Researcher: The target is a bacterial macro domain-containing protein: MGENEIFVFGSNVNGYHGGGAARFAMNNFGAVWGNGEGLQGSSYAIPTMEGLDNMQNAVKRFYLFARAHENYKFYVTPIACGIAGYKPEEIAPMFLEIAHLDNVFLPLSFWKVLTDKMLQL

The starting minibinder is: MSEELKKALEKLEKKMRKLPKKGGKKKNKRFPGPDDIDYPHEIARFIFFVFKDFLKDFRAENGEVLSEEEKEEVREKAKDMLDEFLDR

The two are predicted to dock like this:
């Protein structure tokens, strides 16, 4: 993974990176136990366990961060679609504004949802 | 679907299919992660915004409000073309 490449993963708000993408981020990209949101090492945590409204707000904070840091490339996992149990159809629409950014890389599953819902959003 | 929308879509599809195929190595978008996630960034954004802009321009030029059924047809065409370009 390049020095300016950031692994974006879903976290609980407390930063207990015990499983899934959070554990992988801690083991490989310098994510920090106890840090549930924001840049940490070569990773970025988005809190996903506190309901959809709170998650949408957290994704907006990520958007603003990514827009302000054009030198980074952010690779977004299908956040909240693992342990948190949401379907891509519920989550991917939150990333519509982010799709306009050149430096944020969305997974294929999210692109399929965004394309399927084009103009509904 | 109105005949004007159908003709405009056919013209768009023909134009897009004439575009040169991206180099085979340019499709390398895998990122080391727990699930081997596929990141089709350039292709996916290209398809998405080309069709989104097409609809915006079509409405501006024709003054027509598309029905929900017509919007769904355009979305289905975009999805089909996304799959087609990813396989190219």
């Amino acid at each position: 993974m390049g020095e300016n490449e950031i692994f974006v993963f879903g976290s609980n708000v407390n930063g207990y990176h015990g499983g899934g993408a959070a554990r992988f981020a801690m083991n490989n990209f310098g994510a920090v136990w106890g840090n549930g949101e924001g840049l940490q090492g070569s990773s970025y945590a988005i809190p996903t366990m506190e309901g959809l409204d709170n998650m949408q707000n957290a994704v907006k904070r990520f958007y603003l961060f990514a827009r302000a840091h054009e030198n980074y490339k952010f690779y977004v996992t299908p956040i909240a679609c693992g342990i948190a149990g949401y379907k891509p159809e519920e989550i991917a629409p939150m990333f519509l504004e982010i799709a306009h950014l050149d430096n944020v890389f969305l997974p294929l599953s999210f692109w399929k949802v965004l394309t399927d819902k084009m103009l509904q959003l | 679907m109105s005949e004007e929308l159908k003709k405009a879509l056919e013209k768009l599809e023909k134009k897009m299919r004439k575009l040169p195929k991206k180099g085979g190595k340019k499709k390398n978008k895998r990122f080391p992660g727990p699930d081997d996630i596929d990141y089709p960034h350039e292709i996916a954004r290209f398809i998405f915004f080309v069709f989104k802009d097409f609809l915006k321009d079509f409405r501006a030029e024709n003054g027509e409000v598309l029905s929900e059924e017509e919007k769904e047809e355009v979305r289905e065409k975009a999805k089909d073309m996304l799959d087609e370009f990813l396989d190219r």

Modeller: All structures and binding outcomes here are computed predictions, not measurements.

Researcher: What does Tyr39Phe/Phe49Leu do in the binder's second helix?

Modeller: It ranks worse than the start, our reference. Phe39 still lies against target Tyr75, Val76 and Phe105 to Pro107, but lacks the hydroxyl that hydrogen-bonds to Val76's backbone. Leu49 only grazes target His100, whereas phenylalanine covers Ala99 too. Either loss could matter.

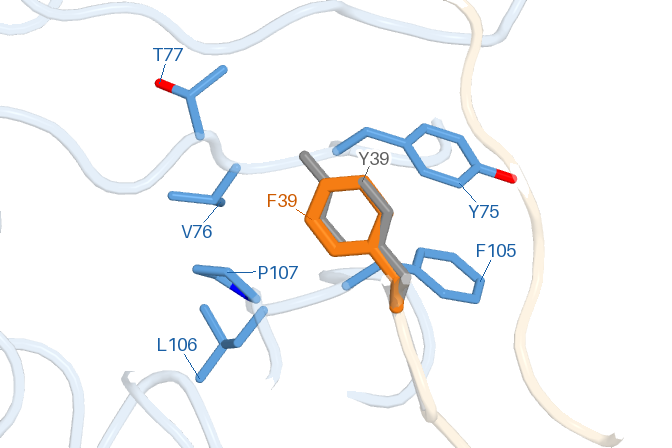
Tyr39Phe near target Tyr75, Val76 and Phe105, with the old side chain gray, the new orange and the target blue. Here and below, any dashes link polar atoms that lie close in one sampled model; the description keeps to bonds found in a majority of the models.

Researcher: And Phe31Leu/Tyr39Leu?

Modeller: The ranking hardly moves. Both leucines lose the aromatic rings' contacts, including loop residue Phe31's with target Phe7 and Phe29. The binder shifts, and its Asp38 and His41 hydrogen-bond to target Tyr75 and the Leu106 backbone, respectively, perhaps compensating.

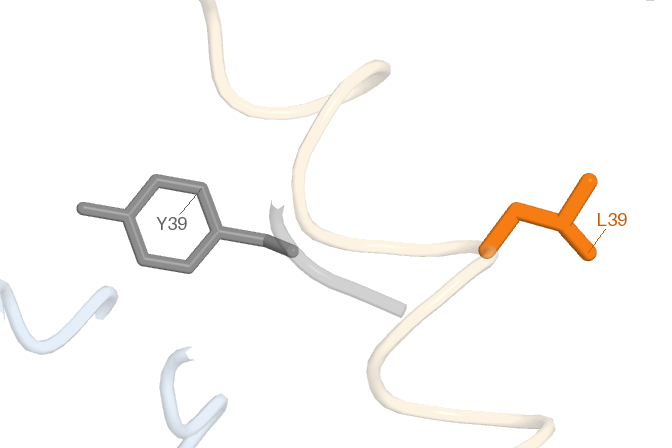
Tyr39Leu, with the old binder overlaid on the new pose and no target residue near enough to draw.

Researcher: What about Arg45Lys/Leu55Lys, both in the second helix?

Modeller: That ranks about level. Lys45 keeps arginine's salt bridge to target Asp102 and contact with Trp111, but bonds to the backbone of Leu101 instead of Ala99 and His100. Residue 55 leaves target Leu119 for Met118, Leu121 and Gln120's backbone. A gain could be masking a loss.

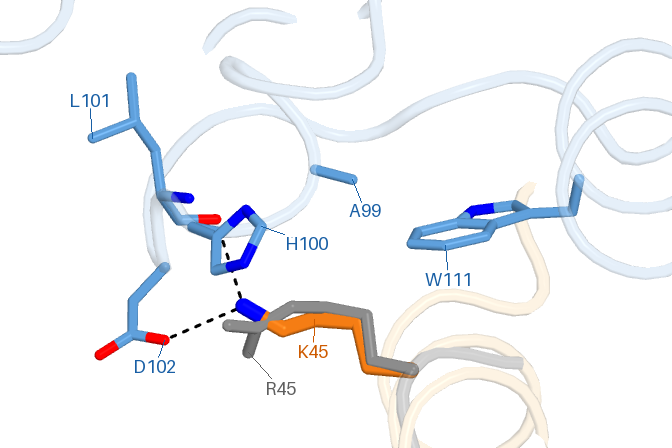
Arg45Lys beside target Ala99 to Asp102 and Trp111.

Researcher: How does His41Tyr/Ala44Val fare?

Modeller: Far worse, with no reliable binding mode predicted. In the reference, His41 touches target Phe105 and bonds to Asp102's backbone, while Ala44 rests on Trp111. Both replacements are bulkier, so crowding is plausible.

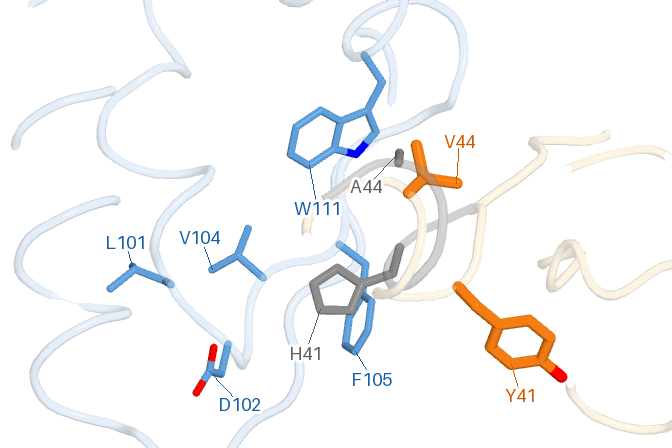
His41Tyr/Ala44Val near target Asp102, Phe105 and Trp111.

Researcher: And Phe49Ala/Leu82Asp?

Modeller: It ranks far worse, and the binder's placement is uncertain. Alanine removes the ring lying on target Ala99 and His100. Aspartate puts a charge in the third helix, where leucine skims target Lys112 and Thr115. Both sacrifice hydrophobic surface, a possible cause.

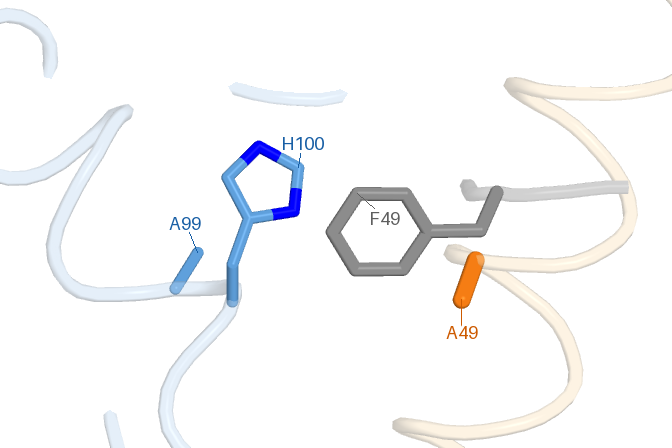
Phe49Ala beside target Ala99 and His100.

Researcher: What happens with Phe49Leu/Lys79Val?

Modeller: Its rank is essentially unchanged. Leu49 keeps contact with target His100, and binder Phe48 picks up Ala99. Val79, in the third helix, gives up the salt bridge to target Asp116 and just brushes Thr115, so that bridge looks dispensable here.

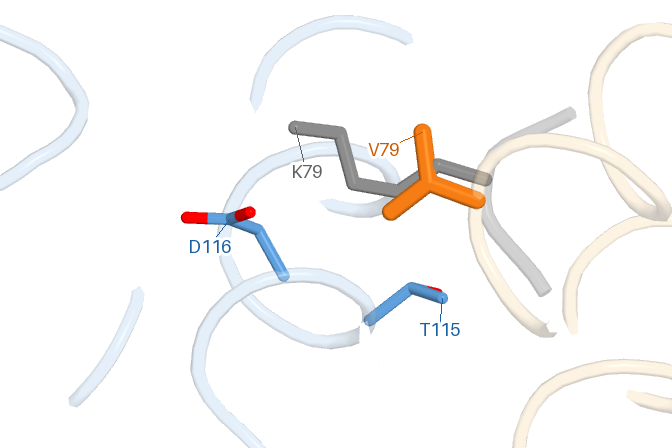
Lys79Val beside target Thr115 and Asp116.

Researcher: And Ile37Gly/Leu55Met?

Modeller: It ranks alongside the reference. Methionine takes over leucine's contact with target Leu119. Glycine loses the loop's hold on target Thr77, Pro78 and Pro107, and binder Asp38 and Tyr39 lose hydrogen bonds, suggesting this stretch contributes little.

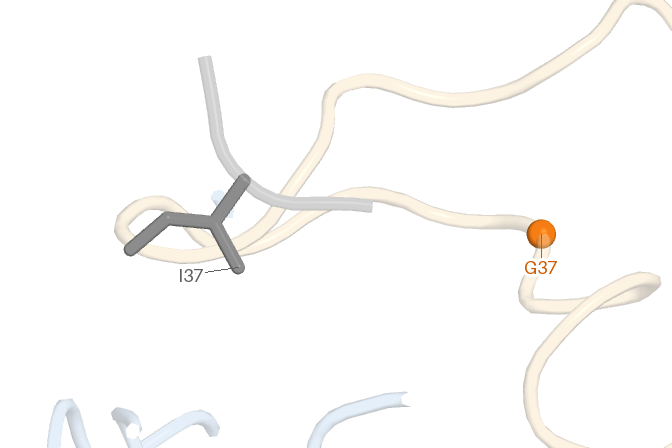
Ile37Gly, with the old binder overlaid on the new pose and no target residue within drawing range.

Researcher: What does Arg45Lys/Lys79Glu give?

Modeller: A far worse ranking, with no trustworthy complex. Glutamate replaces target Asp116's salt-bridge partner with a like charge. Since valine is tolerated there, repulsion is a likelier explanation than the missing bridge, though Lys45 may contribute.

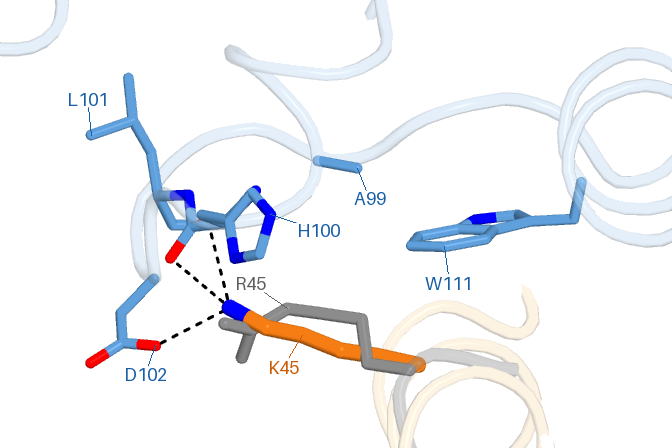
Arg45Lys near target Asp102 and Trp111.

Researcher: And Ala44Tyr/Ala78Ile?

Modeller: That ranks worse, without a dependable pose. Ala44 sits against target Trp111, and Ala78, in the third helix, lightly touches Thr115 and Met118. Larger side chains may keep the helices from settling onto the target.

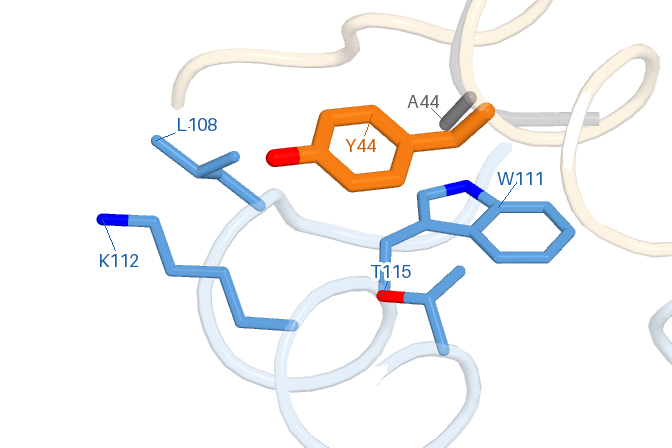
Ala44Tyr near target Leu108, Trp111, Lys112 and Thr115.

Researcher: How about Phe49Tyr/Arg59Tyr?

Modeller: The variant ranks far worse, and its docking is unresolved. Tyr49 adds a hydroxyl to the ring facing target Ala99 and His100, where it may fit poorly. Arg59, further along that helix, only grazes target Leu119, but its replacement could also be responsible.

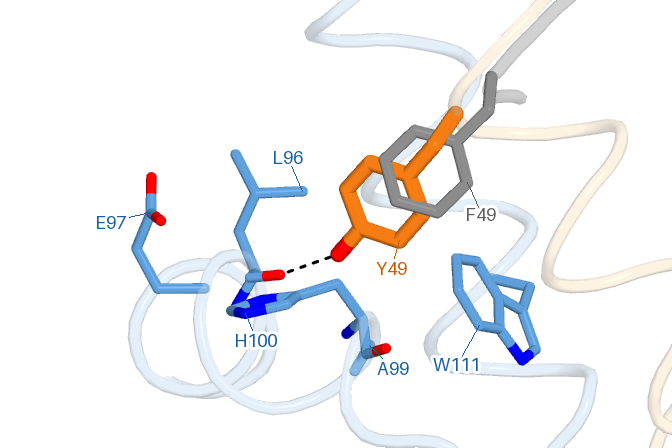
Phe49Tyr near target Leu96, Ala99 and His100.

Researcher: And Ile37Pro/Leu82Phe?

Modeller: This ranks better and becomes the reference. Phe82 lies against target Leu108, Lys112 and Thr115, plausibly filling space that leucine leaves open. Pro37 drops isoleucine's contacts, and the binder shifts, bonding Asp38 to target Tyr75 and His41 to Leu106's backbone. Neither change can take sole credit.

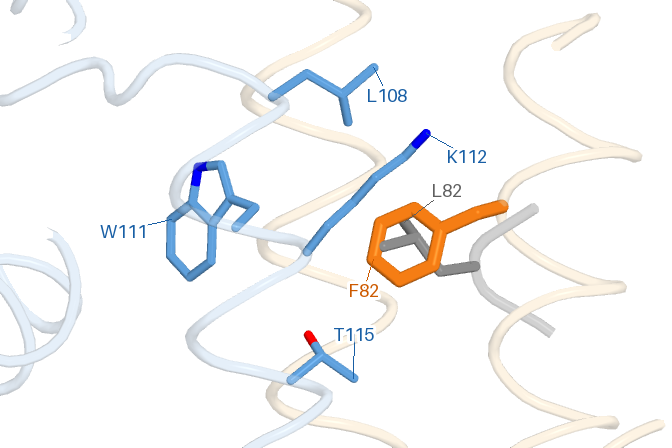
Leu82Phe beside target Leu108, Trp111, Lys112 and Thr115.

Researcher: From there, what does Arg45Tyr/Phe82Ile do?

Modeller: It ranks far worse, leaving no credible pose. Tyrosine cannot reproduce arginine's salt bridge to target Asp102, and isoleucine lacks the ring that spans Leu108, Lys112 and Thr115. Either could explain the drop.

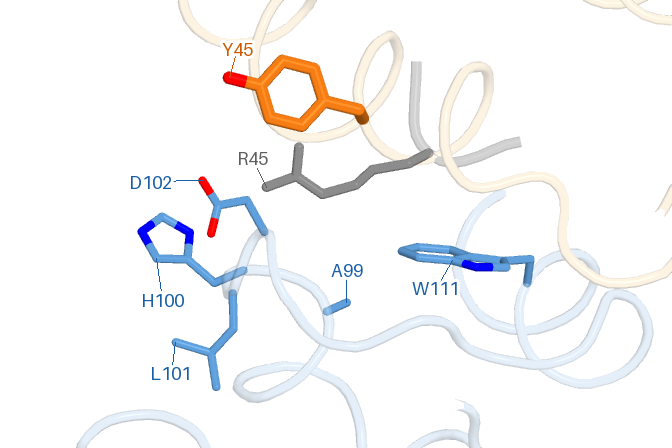
Arg45Tyr beside target Ala99 to Asp102 and Trp111.

Researcher: And Phe51Tyr/Val74Tyr, in the second and third helices?

Modeller: Worse than the reference. Both positions still touch target Leu119, Tyr51 adds Thr115, and binder Arg75 gains a salt bridge to Asp116. Those contacts don't explain the decline; two bulky, partly polar rings may suit this hydrophobic spot poorly.

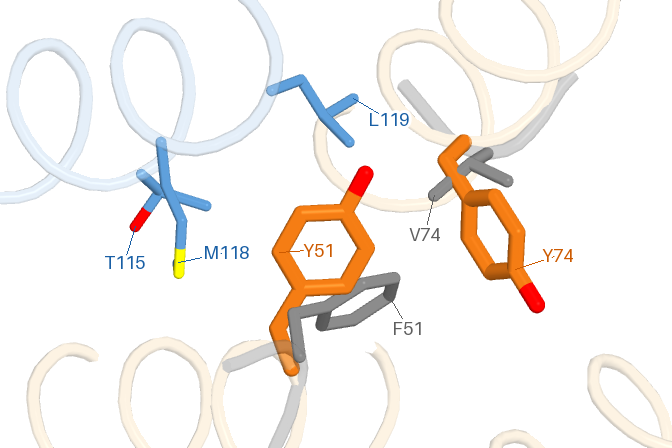
Phe51Tyr/Val74Tyr around target Thr115, Met118 and Leu119.

Researcher: What about Arg45Trp/Phe48Tyr?

Modeller: That ranks far worse, with no convincing placement. Tryptophan removes the charge paired with target Asp102. Tyr48 brings a hydroxyl into the largely nonpolar patch that phenylalanine covers, formed by target Trp111, Leu114, Thr115 and Met118. Both could be costly.

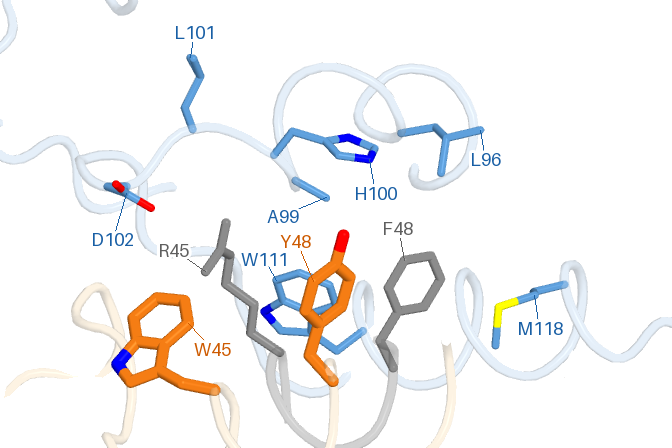
Arg45Trp/Phe48Tyr overlaid on the earlier pose, near target Asp102, Trp111 and Met118.

Researcher: And Arg17Glu/Gly33Asn?

Modeller: It ranks better, so both changes carry forward. Neither position, in the first helix and the loop respectively, holds a lasting target contact before or after. Binder Arg75 gains the salt bridge to target Asp116, but so does the lower-ranked Phe51Tyr/Val74Tyr, so the cause is unclear.

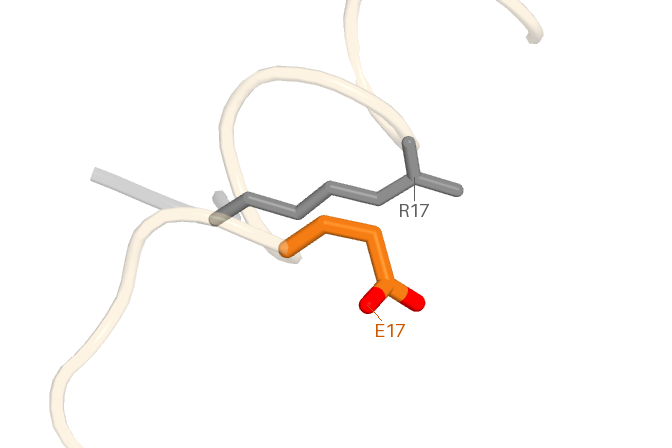
Arg17Glu, with no target residue close enough to show.

Researcher: How does Lys11Glu/Arg45Lys compare?

Modeller: It ranks far worse. Residue 11, in the first helix, stays off the target. Lys45 retains target Asp102, Trp111 and the Ala99 backbone bond, swapping His100's backbone for Leu101's, while binder Arg75 loses target Gln120. Such small differences don't account for so large a fall.

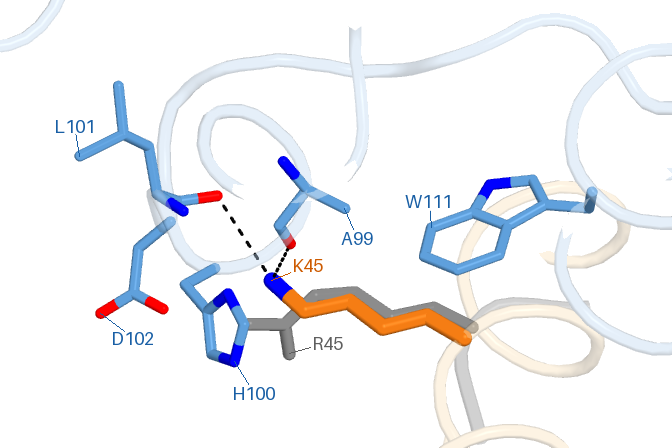
Arg45Lys among target Ala99, His100, Leu101, Asp102 and Trp111.

Researcher: And Phe51Met/Leu55Lys?

Modeller: The pair ranks better and is kept. Flexible Met51 maintains the contact with target Leu119. Lys55 trades leucine's packing on Met118 and Leu119 for hydrogen bonds to the backbones of Met118 and Leu121. A long, positive side chain plausibly suits the exposed oxygens at the target's C-terminus, though Met51 may share the credit.

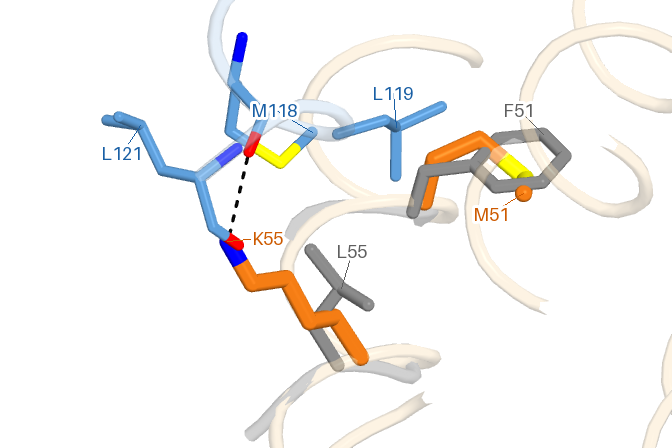
Phe51Met/Leu55Lys beside target Met118, Leu119 and Leu121.

Researcher: Which design is best overall?

Modeller: The one carrying Arg17Glu/Gly33Asn/Ile37Pro/Phe51Met/Leu55Lys/Leu82Phe. It ranks far better than the start, and its interface is predicted with confidence: MSEELKKALEKLEKKMEKLPKKGGKKKNKRFPNPDDPDYPHEIARFIFFVMKDFKKDFRAENGEVLSEEEKEEVREKAKDMFDEFLDR

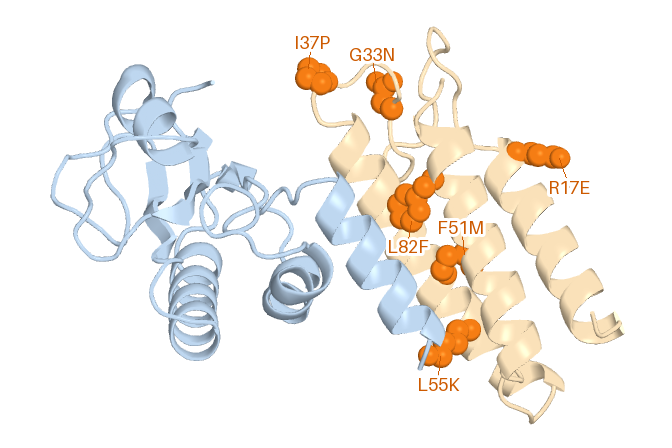
The whole final complex, with the target pale blue, the binder pale orange and side chains that differ from the start as orange spheres.

Researcher: What does this target want from a binder?

Modeller: The predictions favor hydrophobic packing along the target's C-terminal helix: binder Phe48 over Trp111 to Met118, a small Ala44 against Trp111, Phe82 by Leu108, and Met51 and Val74 around Leu119. Position 49 takes phenylalanine, or sometimes leucine, against target His100.

Around that core, they favor binder Arg45 pairing with target Asp102 and the nearby backbone, His41 bonding to the Val104 and Leu106 backbones, Asp38 reaching Tyr75, and Lys55 at the target's C-terminus. The original contacts of binder residues 31, 37 and 39 appear replaceable.

They disfavor aromatics at binder position 45, where lysine is also risky, extra bulk at 41, 44 or 78, tyrosine at 48, 49, 51 or 74, and acids at 79 or 82. Because every variant pairs two changes, each of these preferences remains an inference.